Reworking a minibinder against the transcriptional regulator MraZ, edit by edit

The binder covers a surface of MraZ built from exposed strand edges, a glycine-containing loop, and a helix carrying both acidic and basic side chains. Greasy patches lie between lysines and arginines, so a binder here needs hydrophobic side chains, well-placed charge, and backbone able to pair with strands. The target is MraZ from Candidatus Nealsonbacteria, possibly a single domain of it. Nothing described here was made or tested in a laboratory: structures and binding outcomes alike are computed.

Target sequence: MRGALGKKTVITTGLENCLVIYPLKEWQKLTQKLENLPSGQVDARGLARIMLSGAVDAGLDKLGRILIPDYLKNYAFLKKNVAILGLSNRIEVWDERRWREYKEKTEKEIGDMASRLQQLGF

Starting binder, 67 residues: SMWVFIPKPEVITDGDGNEWVSVIVRDENGNIIMQYDVPYEEYLEELEKAEEEDSKEDYAKTVFEAQ

This is the structural model for those sequences.
């Protein structure tokens, strides 16, 4: 599709103090899923409200840039270096050092789980 | 506030010889998450505007996750 100059997105907060950027269509899909949560799941609906209330409209400009407001910069502890992760339906923005630390910790936990499963005969 | 470059733009030429800057965002497997094209002349105009406007803003150095 040609003719869209700039790209509409939504920035919100991630659970690990990162930022998440959704293309607008992906955000709309997510909000529909959140609106359809069963009424008996009070905790899930509460978390959904926090995520929805923290979201702001933003956009990639003609240069492919996005302006991160100070409160989101502070939420994610962003410094001079940031890591950009492309996922299938969203982009995550992390402080580069925090991303490396998180990745190393997560890889170690997966390795420990695999070792335990192997020990049990899996 | 802080400016972050999300993708690396690419210059392309269409079949009629018109130049475009293609802004492409990819996931870790190379699949396109989003894409849009900007006429090359408009891209250059925005660069000139950004140099003046952005003197007041911070820029982050982007490190794409490649491994």
């Amino acid at each position: 599709m040609r003719g869209a100059l700039g790209k509409k997105t939504v920035i919100t907060t991630g659970l690990e103090n990162c930022l998440v950027i959704y293309p607008l269509k992906e955000w709309q899909k997510l909000t529909q899923k959140l609106e359809n949560l069963p009424s008996g799941q009070v905790d899930a609906r509460g978390l959904a409200r926090i995520m929805l209330s923290g979201a702001v409209d933003a956009g990639l400009d003609k240069l492919g840039r996005i302006l991160i407001p100070d409160y989101l910069k502070n939420y994610a502890f962003l410094k001079k270096n940031v890591a950009i992760l492309g996922l299938s339906n969203r982009i995550e923005v992390w402080d580069e050092r925090r991303w490396r630390e998180y990745k190393e910790k997560t890889e170690k936990e997966i390795g420990d789980m695999a070792s335990r499963l192997q020990q049990l005969g899996f | 506030s802080m400016w972050v470059f999300i993708p690396k733009p690419e210059v392309i030429t269409d079949g009629d010889g018109n130049e475009w800057v293609s802004v492409i965002v990819r996931d870790e497997n190379g699949n396109i998450i989003m894409q849009y094209d900007v006429p090359y002349e408009e891209y250059l105009e925005e660069l000139e505007k950004a140099e003046e406007e952005d003197s007041k803003e911070d820029y982050a150095k982007t490190v794409f996750e490649a491994q």

In the starting model, the binder's strand 1 paired with the target strand at Ile66 and Ile68, and its strand 5 paired with the target around Lys80, Val82 and Ile84. Binder strands 3 and 4 lay over Pro23, Leu60, Gly64, Leu87 and Ile91, while helix 1 sat against Lys62 and Leu63. Each trial changed two binder residues and was compared with the incumbent, the best design so far.

Trial 1 was V25G/E65K, in strand 3 and the loop near the C-terminus. V25G/E65K vs. the incumbent (predicted binding): a large advantage to the incumbent, which stayed. Val25 had packed on the target's Ile91. Glu65 had formed a salt bridge with Lys103, a hydrogen bond to Trp99 and backbone pairing with Ile84. The variant could not be placed reliably, so its new contacts are unknown. Lysine at 65 would probably have set positive charge against Lys103, though the pair doesn't show which edit mattered.

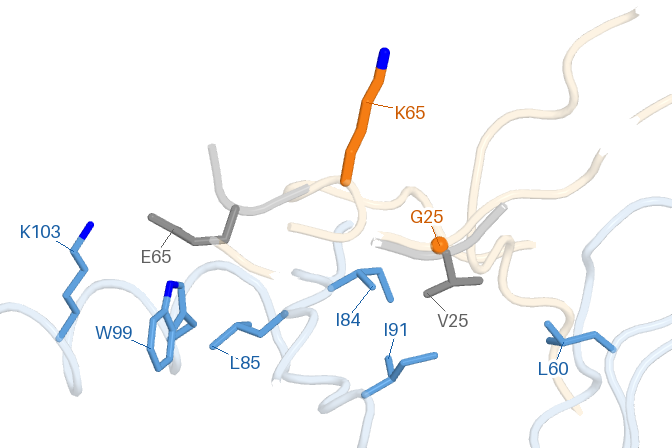
V25G/E65K laid onto the earlier design's pose, old side chains gray, new ones orange and target residues blue, including Ile91, Trp99 and Lys103. Here and below, any dashes link polar atoms that lie close in one sampled model; some don't hold up in repeat predictions, and the text doesn't count them.

Trial 2 was I6Y/V63L, in the loop after strand 1 and in strand 5. Here's what I6Y/V63L did to this binder: it lowered predicted affinity by a wide margin, and the incumbent was kept. Ile6 had packed on the target's Leu60 and Ile66, with backbone pairing to Gly64; Val63 had paired with Val82 and Ile84 and packed on Glu96. No trustworthy placement came out for the variant. Both new side chains are larger, so crowding is a possible cause, but not an established one.

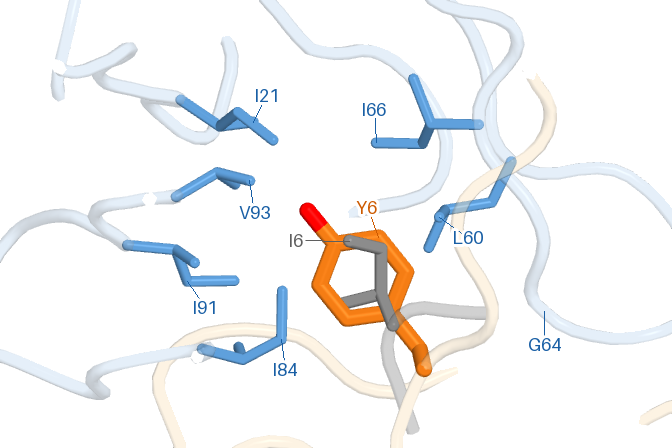
I6Y beside the target's Leu60, Gly64, Ile66 and Ile91.

Trial 3 was E57M/D58Y, in the loop after helix 1. Following E57M/D58Y, the binder–target complex showed much poorer predicted binding, and the incumbent went forward unchanged. Glu57 had made only slight contact with Leu67, whereas Asp58 had formed a salt bridge with the target's Lys73. Tyrosine carries no negative charge to replace that bridge, which may have contributed. The modelled pose was too uncertain to say more.

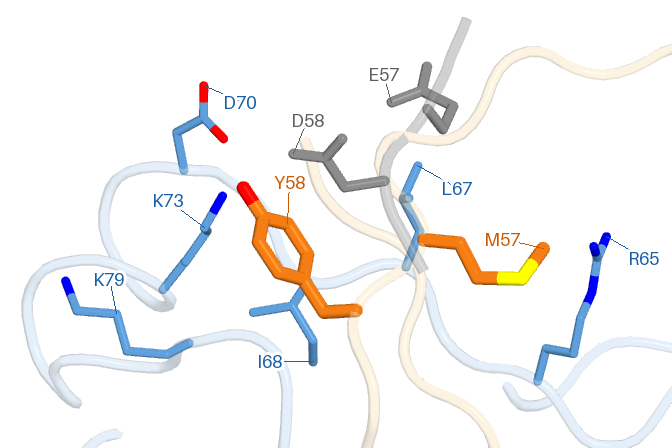
E57M/D58Y laid onto the earlier design's pose, near the target's Leu67, Asp70 and Lys73.

Trial 4 was S1H/M2N, at the binder's N-terminus. When S1H/M2N went into the binder, predicted affinity for the target fell sharply, so the incumbent remained. Ser1 had packed on Leu67 and made a hydrogen bond to Asp70 through its own backbone. Met2 had paired with Ile68 and packed on Lys73. Asparagine is shorter and more polar than methionine, and may have covered that lysine less well, but the variant's uncertain pose leaves this open.

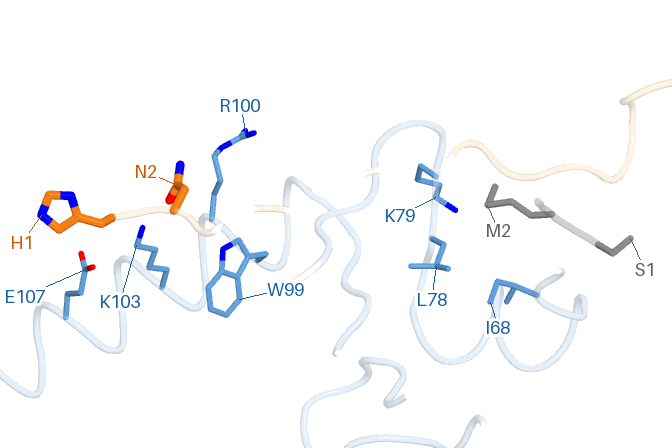
S1H/M2N laid onto the earlier design's pose, near the target's Ile68, Lys79, Trp99 and Lys103.

Trial 5 was Y36F/S55E, in strand 4 and helix 1. Y36F/S55E vs. the incumbent (predicted binding): a plain advantage to the incumbent, which held its place. Tyr36 had packed on Gly6, Lys7 and Leu60, and its side chain had hydrogen-bonded to the backbone of the target's Asp61. Phe36 still packed on Lys7 and Leu60, and added Lys62 and Gly64, but it has no hydroxyl and the hydrogen bond was gone. That loss is a likely contributor. Residue 55 had no steady target contact before or after.

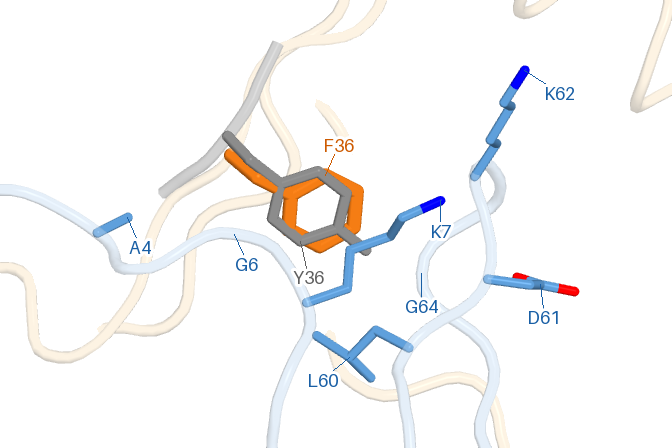
Y36F beside the target's Lys7, Leu60, Asp61 and Lys62.

Trial 6 was R26K/L47T, in strand 3 and helix 1. Here's what R26K/L47T did to this binder: it lowered predicted affinity, and the incumbent stayed. Arg26 had made only glancing contact with Gly86, while Leu47 had packed on the target's Leu63. Threonine is smaller and more polar, so it probably suited that greasy contact less. The variant's pose was unreliable, and the two edits were not separated.

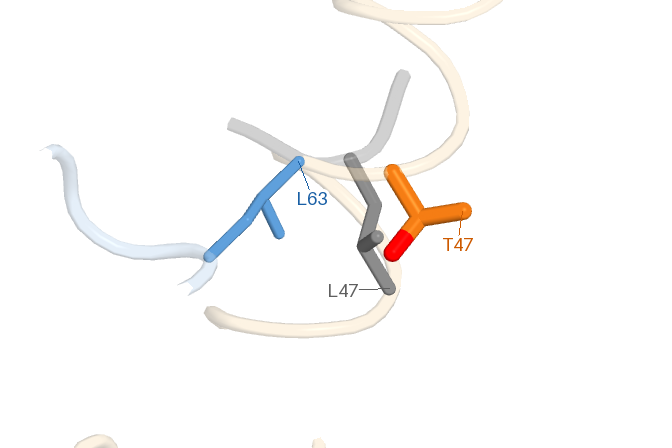
L47T beside the target's Leu63.

Trial 7 was V23L/I33L, in strands 3 and 4. Following V23L/I33L, the binder–target complex showed improved predicted binding, and the variant became the incumbent. The contacts do not explain why. Val23 had packed on the target's Gly64; Leu23 touched Lys62, Leu63 and Gly64 only lightly. Ile33 had packed on Pro23, Gly86 and Leu87, while Leu33 packed on Ile91. Nearby, Met34 lost its packing on Lys7, Thr9 and Pro23.

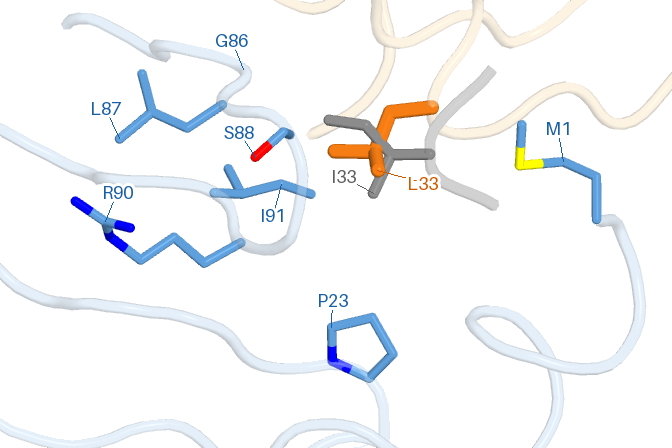
I33L beside the target's Pro23, Gly86, Leu87 and Ile91.

Trial 8 was P7L/E46D, in the loop after strand 1 and in helix 1. When P7L/E46D went into the binder, predicted affinity for the target rose, and both edits were carried forward. Pro7 had packed on Gly64 alone; Leu7 packed on Leu60 as well and gained backbone pairing with Gly64. Glu46 had packed on Lys62 and Leu63 and formed a salt bridge with Lys62, but the shorter Asp46 kept only slight contact with them. Leucine's extra greasy reach may account for the gain, though the edits came as a pair.

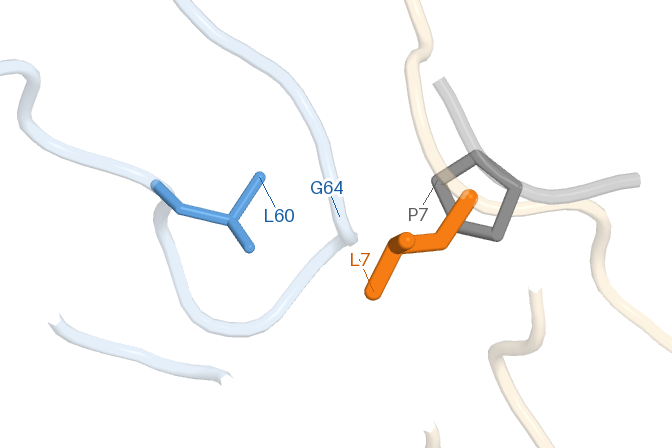
P7L beside the target's Leu60 and Gly64.

Trial 9 was K61N/V63A, both in strand 5. K61N/V63A vs. the incumbent (predicted binding): a tie, so the incumbent stayed. Residue 61 kept its backbone pairing with the target's Lys80 and Val82, and Asn61 added contacts with Lys80 and Asn81, including a hydrogen bond to Asn81. Ala63 kept the pairing with Val82 and Ile84 but lost Val63's packing on Glu96. The preserved backbone pairing probably helped hold the level.

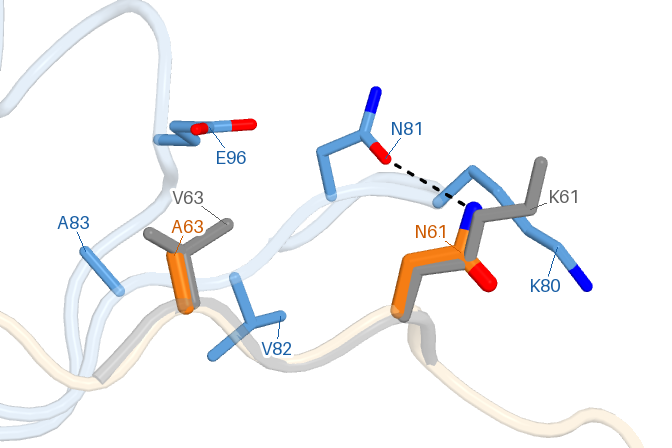
K61N/V63A beside the target's Lys80, Asn81, Val82 and Glu96.

Trial 10 was L33I/Y36F, both in strand 4. Here's what L33I/Y36F did to this binder: it left predicted affinity about the same, and the incumbent was retained. Leu33 had packed on Pro23, Asn89, Arg90 and Ile91, whereas Ile33 packed on Gly86 and Leu87. In this incumbent's model Tyr36 packed on Lys62 without the hydrogen bond to Asp61, so phenylalanine had no such bond to lose; it packed on Lys7 and Lys62. That may be why Y36F cost less here than in trial 5, although its partner edit differed too.

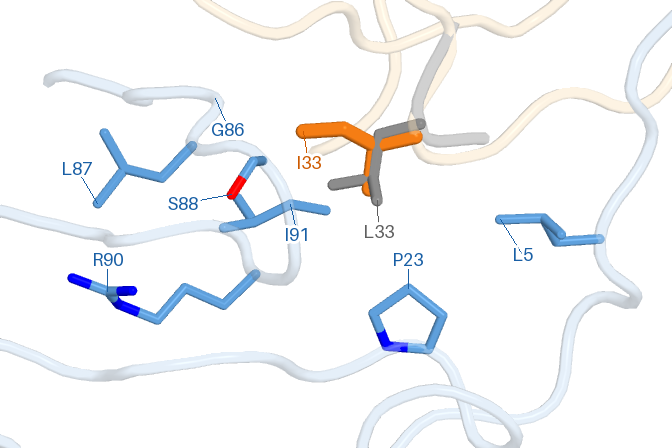
L33I beside the target's Pro23, Gly86, Leu87 and Ile91.

Trial 11 was F5P/D46E, in strand 1 and helix 1. Following F5P/D46E, the binder–target complex showed improved predicted binding, and the variant became the incumbent. Pro5 packed on the target's Arg65, just as Phe5 had. Glu46, longer than aspartate, again packed on Lys62 and Leu63, which may have helped. Val4 also gained packing on Val82 and Leu23 on Gly64, while Tyr59 lost its hydrogen bond to Arg65. The pair leaves the credit unassigned.

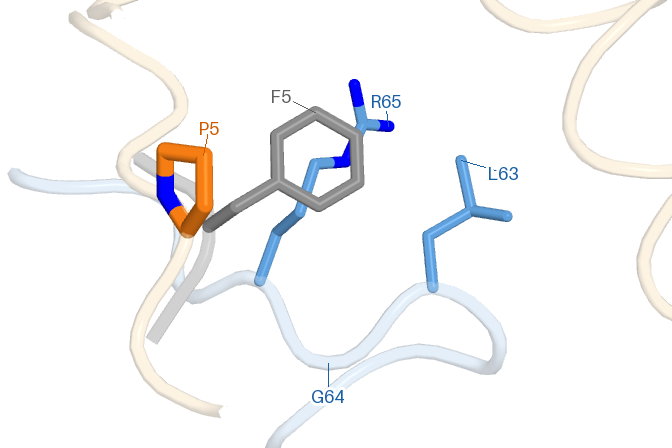
F5P beside the target's Leu63, Gly64 and Arg65.

Trial 12 was Y36Q/F64Y, in strands 4 and 5. When Y36Q/F64Y went into the binder, predicted affinity for the target held about level, and the incumbent stayed. Tyr36 had packed on Lys7 and Leu60 and hydrogen-bonded to the backbone of Asp61. Gln36 lost the packing but kept the hydrogen bond, as a polar side chain can. Tyr64, still aromatic, packed on the target's Ile84 as Phe64 had.

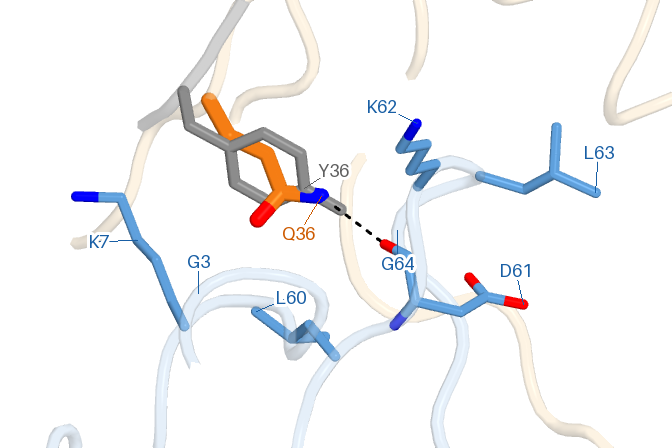
Y36Q beside the target's Lys7, Leu60, Asp61 and Lys62.

Trial 13 was Y36Q/K61S, again in strands 4 and 5. Y36Q/K61S vs. the incumbent (predicted binding): a tie, with no change of incumbent. Gln36 kept the hydrogen bond to the backbone of Asp61 and packing on Lys7, but not on Leu60. Ser61 kept the backbone pairing with Lys80 and Val82, a contact that seems to depend little on the side chain.

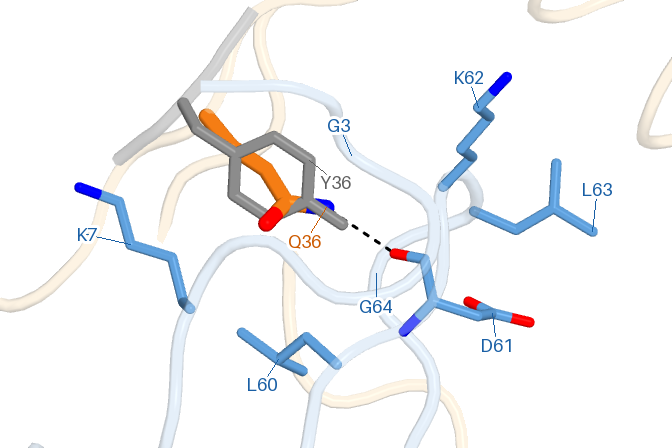
Y36Q, from the pair Y36Q/K61S, beside the target's Lys7, Leu60, Asp61 and Gly64.

Trial 14 was I6N/L47A, in the loop after strand 1 and in helix 1. Here's what I6N/L47A did to this binder: it lowered predicted affinity by a wide margin, and the incumbent remained. Ile6 had packed on the target's Ile21, Leu60, Ile66 and Ile91. Asn6 kept the backbone pairing with Gly64 but lost all four of those greasy contacts. Ala47 only grazed Leu63, where Leu47 had packed. Polar asparagine among hydrophobic residues is a likely contributor, with the smaller alanine possibly adding to the loss.

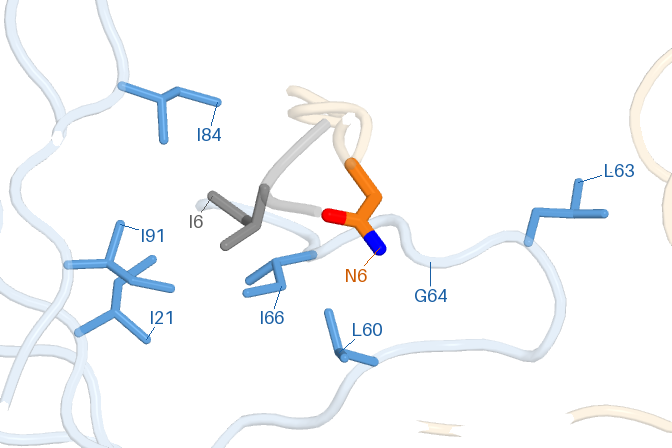
I6N beside the target's Ile21, Leu60, Ile66 and Ile91.

Trial 15 was D27N/Y36Q, in the loop after strand 3 and in strand 4. Following D27N/Y36Q, the binder–target complex showed essentially unchanged predicted binding, and the incumbent was kept. Asn27 packed on Leu87 and Ser88 as Asp27 had, and added a side-chain hydrogen bond to the backbone of Ser88. Gln36 once more kept its bond to the backbone of Asp61 while losing Tyr36's packing on Lys7 and Leu60. These gains and losses may roughly cancel.

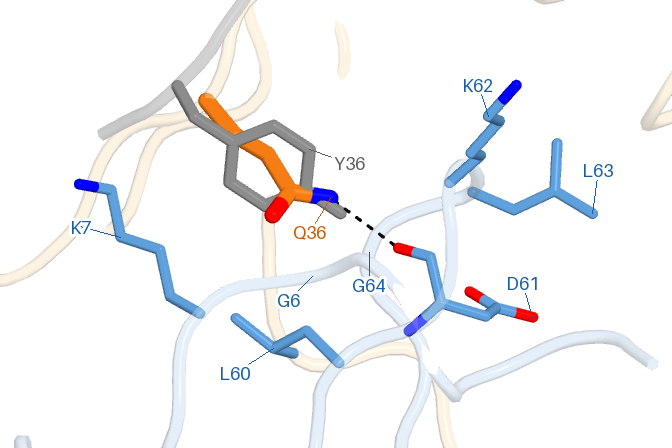
Y36Q, from the pair D27N/Y36Q, beside the target's Gly6, Lys7, Leu60 and Asp61.

Trial 16 was E28L/K61R, in the loop after strand 3 and in strand 5. When E28L/K61R went into the binder, predicted affinity for the target held about level, and the incumbent stayed. Leu28 kept the backbone pairing with Gly86 and packed on Leu85 and Leu87, but lost Glu28's side-chain hydrogen bond to the backbone of Ser88. Arg61 kept the pairing with Lys80 and Val82 despite bringing like charge close to Lys80. Added greasy contact may have offset the lost polar one.

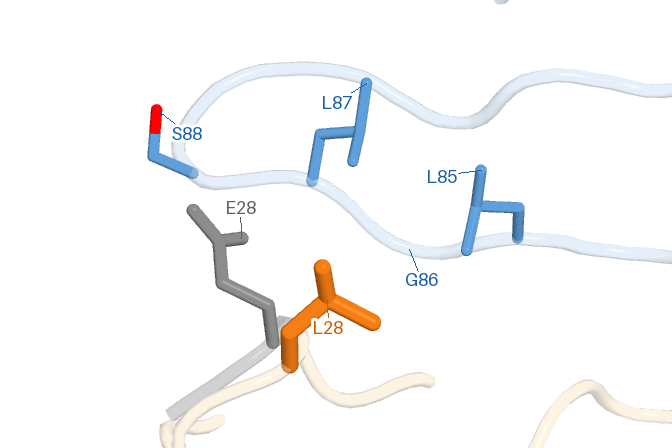
E28L beside the target's Leu85, Gly86, Leu87 and Ser88.

Trial 17 was L33F/F64K, in strands 4 and 5. L33F/F64K vs. the incumbent (predicted binding): a large advantage to the incumbent, which was not replaced. Phe33 kept Leu33's packing on Pro23, Asn89, Arg90 and Ile91 and added Leu87 and Ser88. Lys64, however, had no steady contact where Phe64 had packed on Ile84. Swapping an aromatic for a charged side chain at that greasy spot is a plausible cause, but L33F cannot be cleared, since Asp27 and Glu28 also lost packing nearby.

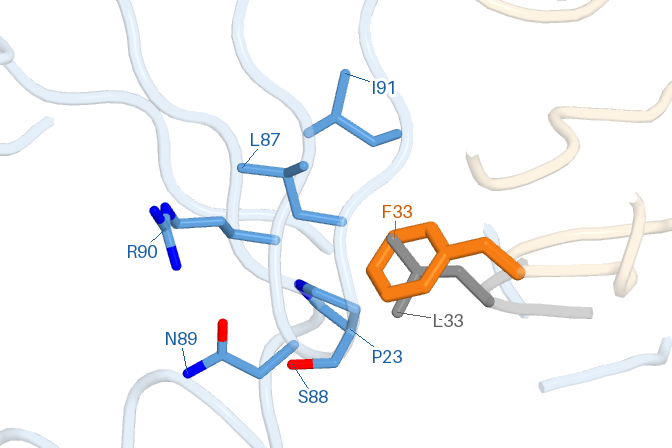
L33F beside the target's Pro23, Leu87, Asn89 and Ile91.

The best design was therefore the one adopted in trial 11. It differs from the start by F5P, P7L, V23L and I33L, with Glu46 back in place, and its predicted binding is far better than the starting design's.

Final binder: SMWVPILKPEVITDGDGNEWVSLIVRDENGNILMQYDVPYEEYLEELEKAEEEDSKEDYAKTVFEAQ

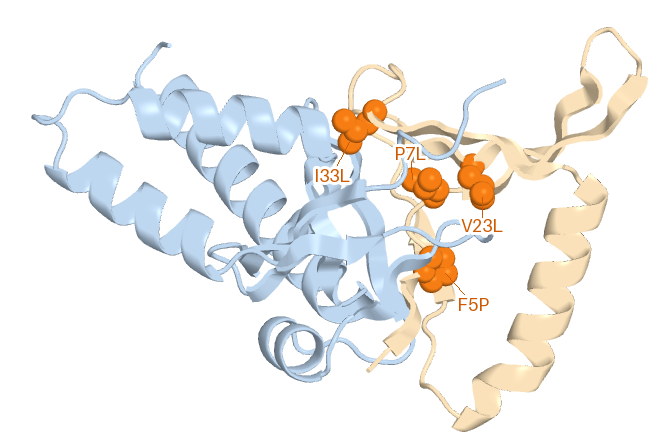
The whole final complex, target pale blue and binder pale orange, with the side chains that differ from the start shown as orange spheres.

What this target wants, as far as the predictions favor anything, is a greasy core held between paired strands and matched charges. Around Leu60, Gly64, Ile66 and Ile91, they favor isoleucine at binder position 6 and leucine at 7; tyrosine and asparagine at 6 both appeared in pairs that fared far worse. Leucine at 47 suits Leu63 better than threonine or alanine seemed to, though neither was tried alone. Leucine at 23 and 33 arrived together in a better design, but isoleucine at 33 later came out level in another pair, so the need for leucine there is unsettled. Proline at 5 is likewise favored only as part of a pair.

Position 36 appears to want a side chain that can hydrogen-bond to the backbone of Asp61: tyrosine does so, and glutamine held level three times. Position 64 favors an aromatic against Ile84, and lysine there is best avoided. At 61, asparagine, serine and arginine all held level in pairs, so backbone pairing seems to matter more than the side chain. Position 63 tolerated alanine, while leucine there belonged to a pair that fared far worse.

For charge, the predictions favor keeping Asp58 opposite Lys73 and Glu65 opposite Lys103. At 46, glutamate makes fuller contact with Lys62 and Leu63 than aspartate, yet each arrived in an improved pair, so that preference is tentative. The safest course is to keep the paired backbone and the greasy core intact, avoid placing polar or charged groups in that core, and test paired edits singly before trusting either one.